# Nanobody design against a Poribacteria T9SS sorting domain protein

The target was a T9SS type A sorting domain-containing protein from a Poribacteria bacterium, possibly a single domain of it.

Target sequence: MICIRECYCMQIKLAKVKPGETVRRDFLMKPECCGQEEVDVFELLDNYPEPSNPETWIPYKLPEDAEVTIRIYSATGQLVRTLNPGRQTAGAYIDKNKAAYWDGRNDEGSKVASGVYFYTLQAGKYTATRKMTLLK

Starting nanobody, numbered sequentially along the chain: EVQLVESGGGLVQPGGSLRLSCAASGGTFSLSIMGWFRQAPGKEREFVAAIFVSDGVTAYADSVKGRFTISADNSKNTAYLQMNSLKPEDTAVYYCAKGDLDNNYDWGQGTLVTVSS

Predicted starting complex, target first:
């Protein structure tokens, strides 16, 4: 795999060869080959660290471009924080430089109590919810 | 407009069981947070249980964990609260609540549960 200025990859198409035929090789360069993991399903993953103390990263996978919103709820279902990554391209958002980040604070900037929290990711037609534990 | 129809309350002996139902109309049930709250005489309304209908993720107040089970049936737009091992301190008016993801809640009228020997 060769990446030049942009995330382009050289792809070689192989054709079935009969005896006596000349093989043509077509090379295609596609931007998705560099730095981007192929993703075909929507997935909300476990936060890390778990338990958080107090900060945590919320990883996810997008099979298509979408507007992403993450909402964090208390153990009683009260919304405490909304995270807005905004428009995200299809891909995997796993590492700390891509995953959503929560510092353990509510929308007013105050530290929330230790306990159980839930996070819901909404991305276009996709939604999923997972549980996390926060320690202080 | 969201409408919530609660049923299943009544009188029961300690140790008994009841199942509350909350049928919802209006809004999108599959993206809702369905919840049960209760209010005993002279006390503030307190959280009992909630379910994120899209994933079936549940939350419970510590006082009811292991005894109460919340569930939802998308095909009937209905949430349920199965209450087992009931105690006198569970006596209250139980309210169903339906919230969207931004915590805009609609409330039912409540159903009375009385636990007495």
């Amino acid at each position: 795999m060769i990446c030049i200025r942009e995330c382009y990859c050289m792809q070689i198409k192989l054709a079935k060869v009969k005896p006596g035929e000349t093989v043509r090789r077509d090379f295609l360069m596609k931007p998705e080959c560099c730095g981007q993991e192929e993703v075909d399903v929507f997935e909300l993953l476990d936060n890390y660290p778990e338990p958080s103390n107090p900060e945590t990263w919320i990883p996810y996978k997008l099979p298509e471009d979408a507007e992403v919103t993450i909402r964090i709820y208390s153990a009683t279902g009260q919304l405490v924080r909304t995270l807005n990554p905004g428009r995200q391209t299809a891909g995997a958002y796993i590492d700390k430089n891509k995953a959503a980040y929560w510092d353990g604070r509510n929308d007013e900037g105050s530290k929330v109590a230790s306990g159980v929290y839930f996070y819901t990711l909404q991305a276009g037609k996709y939604t999923a919810t997972r549980k996390m534990t926060l320690l202080k | 407009e969201v409408q919530l129809v609660e049923s299943g309350g009544g009188l029961v002996q300690p140790g008994g069981s009841l199942r509350l139902s909350c049928a919802a109309s209006g809004g999108t049930f599959s993206l809702s947070i369905m919840g049960w709250f209760r209010q005993a005489p002279g006390k503030e309304r307190e959280f009992v249980a909630a379910i994120f209908v899209s994933d079936g993720v549940t939350a419970y107040a510590d006082s009811v964990k292991g005894r109460f089970t919340i569930s939802a049936d998308n095909s009937k737009n209905t949430a349920y609260l199965q209450m087992n091992s009931l105690k006198p301190e569970d006596t209250a008016v139980y309210y169903c609540a339906k919230g969207d993801l931004d915590n805009n809640y609609d409330w039912g009228q409540g159903t009375l549960v009385t636990v007495s020997s």

All structures and binding outcomes here were computed, not measured.

## CDR1 and CDR2 at the target's strands

The first candidate, V57F, was predicted to loosen the binder's grip greatly. In CDR2, V57 had rested against target F118 and T129, whereas the phenylalanine variant could not be placed reliably on the target. The ring may have been too large for the space the valine occupied. The starting design remained the baseline.

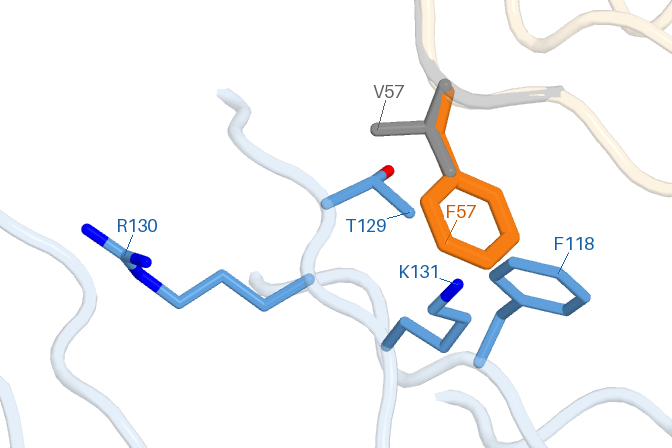
V57F laid onto the earlier pose near target F118, T129, R130 and K131, with the old side chain gray, the new one orange and target residues blue. These views use one predicted model apiece and draw its polar contacts as dashes; the text follows the consensus of the predictions, so the two can differ.

I33K was likely a major setback for binding. The CDR1 isoleucine had leaned on target Y73, and with lysine no dependable complex emerged. A charged amine probably made a poor substitute for a compact hydrocarbon at this contact, and the change was dropped.

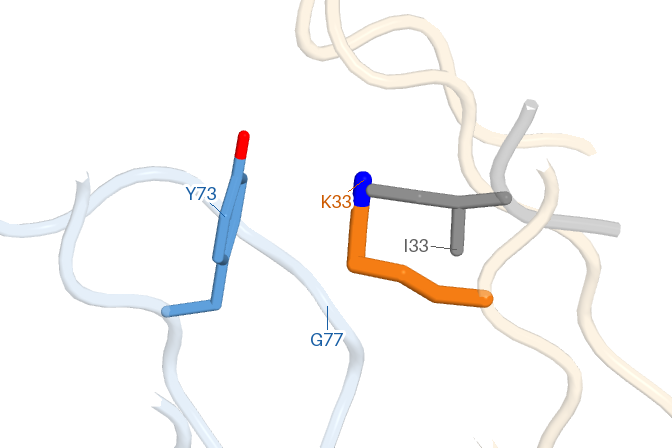
I33K beside target Y73 and G77.

With D55Q applied, predicted binding went up sharply. In CDR2, D55 had contacted target A128 and T129 and hydrogen-bonded to both the backbone and side chain of T129. Q55 merely lay against T129, but the whole binder shifted. Its I33 reached target G77 and F118, and its framework F37 met target T76. Meanwhile binder F47 left T76, and binder L101 lost its contact with target R71 and its backbone bond to Y73. Removing the charge or the short polar tether may have allowed a better overall fit. This candidate became the baseline.

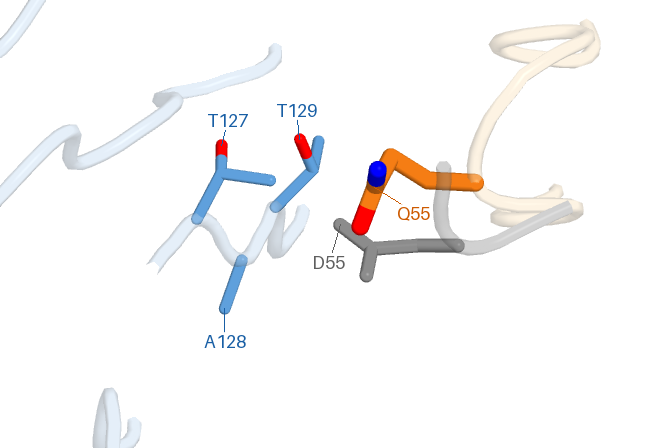
D55Q beside target T127, A128 and T129.

## CDR2 and CDR3 across the strands and loop

According to the structural model, A59S+G99K decreased binding. In CDR2, A59 had sat against target V116, F118 and K131. The serine kept only F118 of these, adding a hydrogen bond to the target's A75 backbone. In CDR3, G99 had formed a backbone-to-backbone bond with target T76, while lysine only grazed target Y73 and G77. The pose moved, undoing the recent gains at binder I33 and F37, although F47 and Q55 picked up contacts. Either change could have been responsible, and neither was kept.

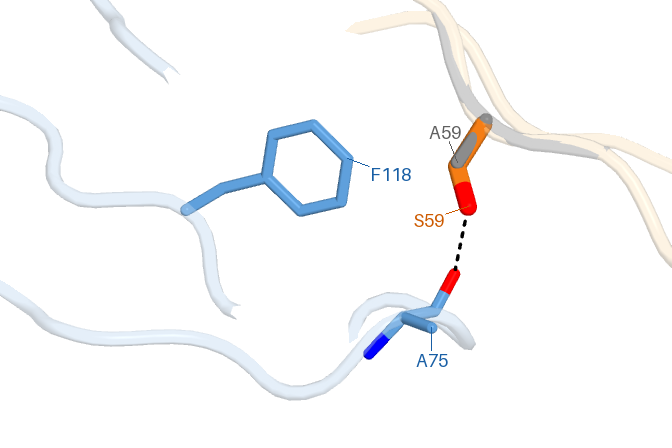
A59S near target A75 and F118, with the old binder laid onto the new pose.

The next candidate carried Q55Y+L101G, and the computed outcome for binding was an improvement. Where Q55 had touched only target T129, tyrosine spread across T120, T127, A128 and T129 and hydrogen-bonded to T127. Its broad ring and hydroxyl plausibly suited this threonine-rich surface. In CDR3, G101 gave up the leucine's contact with target Y73, kept the backbone bond to G77 and added one to L79, perhaps through glycine's flexibility. The backbone of binder N103 also bonded to target Q78. The credit could not be divided, and both changes entered the baseline.

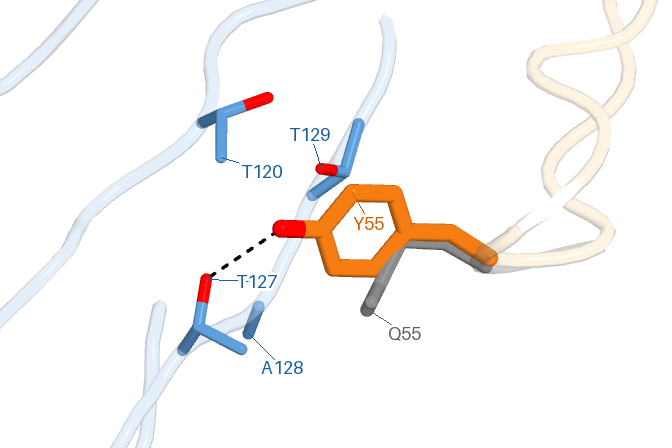
Q55Y beside target T120, T127, A128 and T129.

## CDR3 beside target Q78

The modelled grip of the Y105P variant tightened. Proline lay against target T76 and Q78, just as tyrosine had, while the hydrogen bond to Q78 passed from binder N103 to N104. These similar contacts did not explain the gain, though proline may have stiffened CDR3 in a useful shape. Y105P joined the baseline.

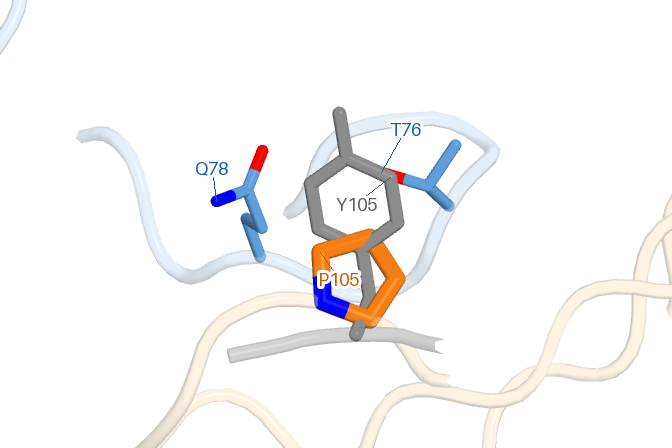
Y105P beside target T76 and Q78.

N103R was likely a wash. The asparagine had only brushed target Q78, and arginine made no lasting contact, suggesting that this side chain contributed little. The baseline kept N103.

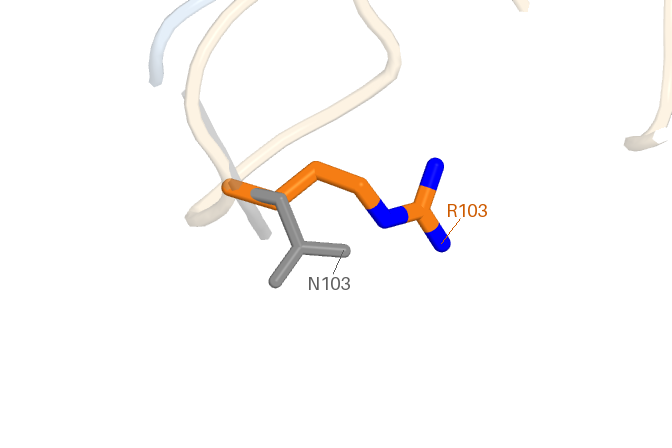
N103R, with no target residue close enough to be drawn.

## CDR2 along target T127 to K131

When Y55L was applied, predicted binding went down. Leucine retained target A128 and T129 but lost the tyrosine's contacts with T120 and T127, including the hydrogen bond. This single change suggested that hydrophobicity alone could not replace the ring's reach and its hydroxyl. Y55 stayed.

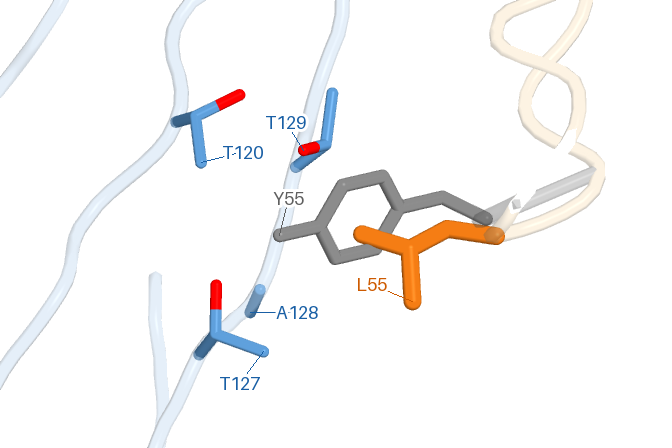
Y55L beside target T120, T127, A128 and T129.

In the model, A59F+D100S greatly reduced binding. A59 had by then been touching target V116 and K131, and phenylalanine instead met F118, T129, R130 and K131. Binder F47 gained target F118, but I33 lost it, and Y55 lost target T120 and its bond to T127. CDR3 position 100 skimmed target G77 as either aspartate or serine. The bulky ring may have disturbed neighboring contacts, although it was not tried alone. The pair was discarded.

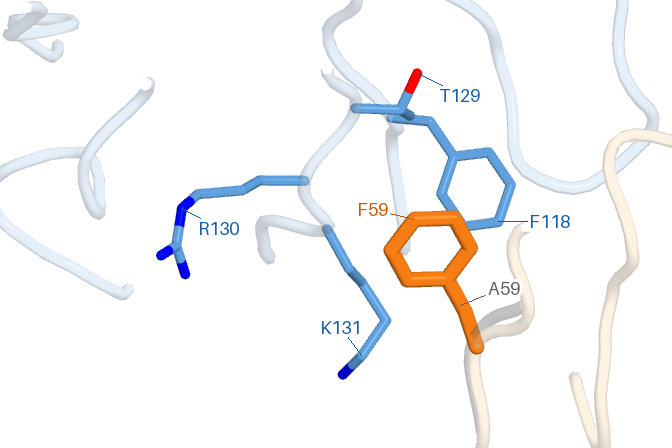
A59F near target F118, T129, R130 and K131, with the old binder laid onto the new pose.

## Around the target's A75 to L79 loop

Another candidate combined G99F+P105L, and the predicted result was a steep decline. G99 had bonded to the backbone of target T76, and P105 had rested on T76 and Q78. The variant had no trustworthy docking position. Crowding at the glycine or loss of the proline's rigidity could each have upset CDR3, and the baseline stood.

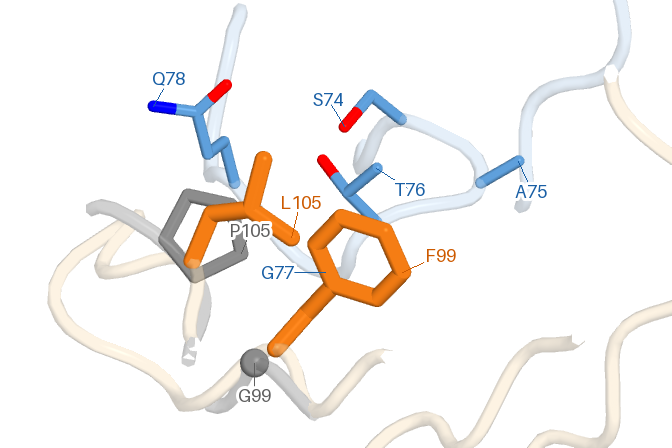
G99F+P105L laid onto the earlier pose along target S74 to Q78.

The grip of the I33W+F52L variant was predicted to loosen severely. I33 had nestled against target Y73, G77 and F118, with CDR2's F52 alongside on Y73, F118 and T129. After one was enlarged and the other shrunk, the model could not settle on a complex. This aromatic patch probably required a close match in shape, and neither change was retained.

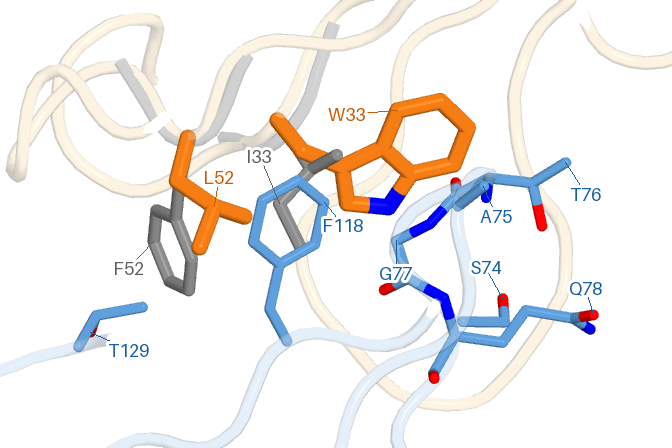
I33W+F52L laid onto the earlier pose near target S74 to Q78, F118 and T129.

N103T probably made no real difference to binding. T103 bonded to target Q78 through its backbone, where N103 had made only glancing contact. As with arginine, the side chain's identity seemed unimportant, and the baseline was unchanged.

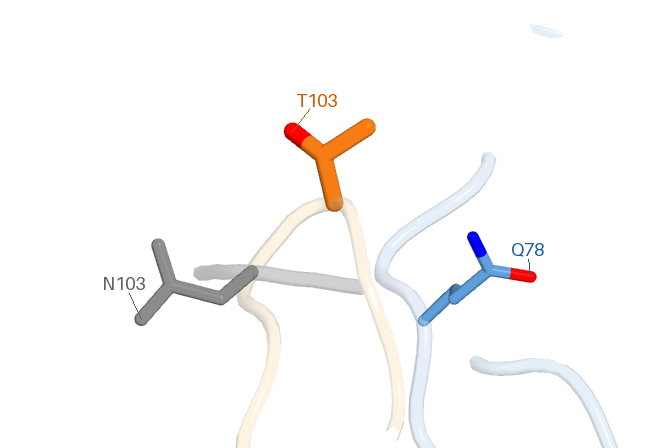
N103T beside target Q78.

With D100Q applied, computed binding stayed about flat. Both residues made only marginal contact with target G77, and binder N104 lost its hydrogen bond to target Q78. Neither the charge nor that bond appeared essential. D100 was retained.

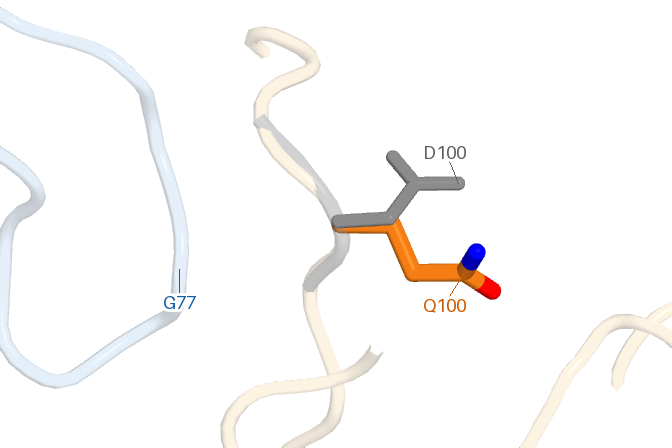
D100Q beside target G77.

According to the model, I33N decreased binding greatly. The isoleucine's contacts with target Y73, G77 and F118 gave way to an uncertain pose. Asparagine is similar in size but polar, so the site seemed to need a hydrophobic side chain, consistent with the lysine result. I33 stayed.

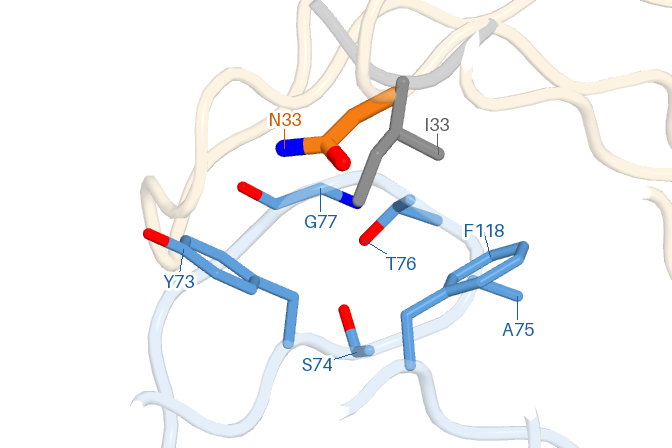
I33N laid onto the earlier pose near target Y73 to G77 and F118.

A further candidate introduced I33Q+K98N, and the expected outcome was a large decline in binding. It put an amide in place of the isoleucine on target Y73, G77 and F118, and replaced a CDR3 lysine that had lightly touched target T76. No reliable complex formed in the model. The result fitted the other polar changes at position 33, though K98N may have contributed. The baseline was kept.

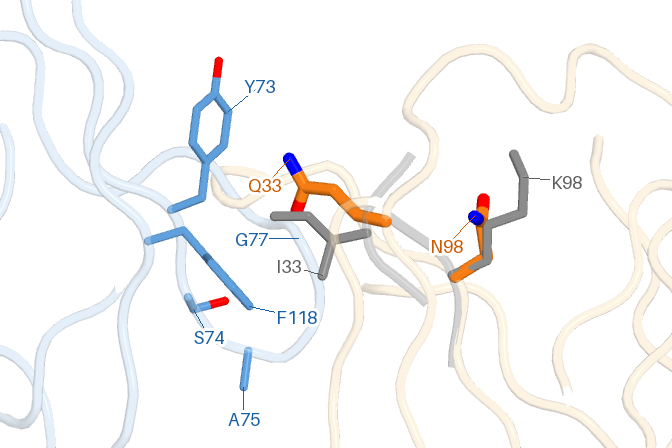
I33Q+K98N laid onto the earlier pose near target Y73, S74, A75, G77 and F118.

## The whole interface

The best design carried D55Y+L101G+Y105P. Its interface was modelled with confidence, and it was predicted to bind far better than the starting nanobody.

Final sequence: EVQLVESGGGLVQPGGSLRLSCAASGGTFSLSIMGWFRQAPGKEREFVAAIFVSYGVTAYADSVKGRFTISADNSKNTAYLQMNSLKPEDTAVYYCAKGDGDNNPDWGQGTLVTVSS

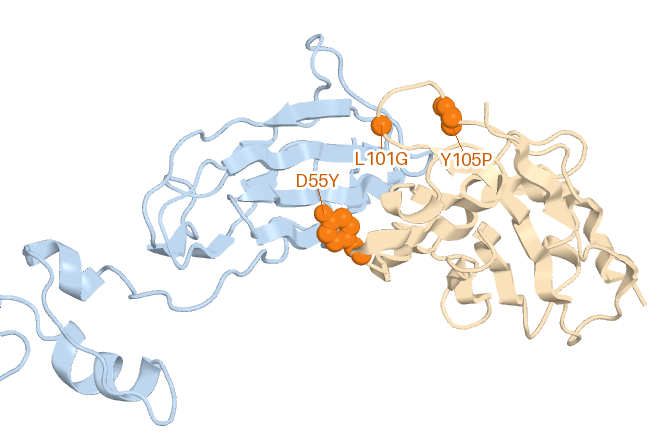
The final complex, with the target pale blue, the binder pale orange and side chains that differ from the start shown as orange spheres.

On the target's strands, the predictions favored close-fitting hydrophobic side chains around Y73, F118 and V116, supplied by binder I33, F52, V57 and A59. They also favored tyrosine at binder position 55, spanning the threonines and hydrogen-bonding to target T127.

Along the target's T76 to L79 loop, the favored design made backbone hydrogen bonds through binder G99 and G101, with proline at 105. Its framework residues F37, F47 and W107, never varied, lay around target A75 and T76. Binder positions 100 and 103 tolerated the polar replacements tried singly.

The predictions argued against polar or charged residues at binder position 33, a bulky ring at 57, and aspartate or leucine at 55. Larger side chains at 33, 59 and 99 also looked unfavorable, although that evidence came mostly from paired changes.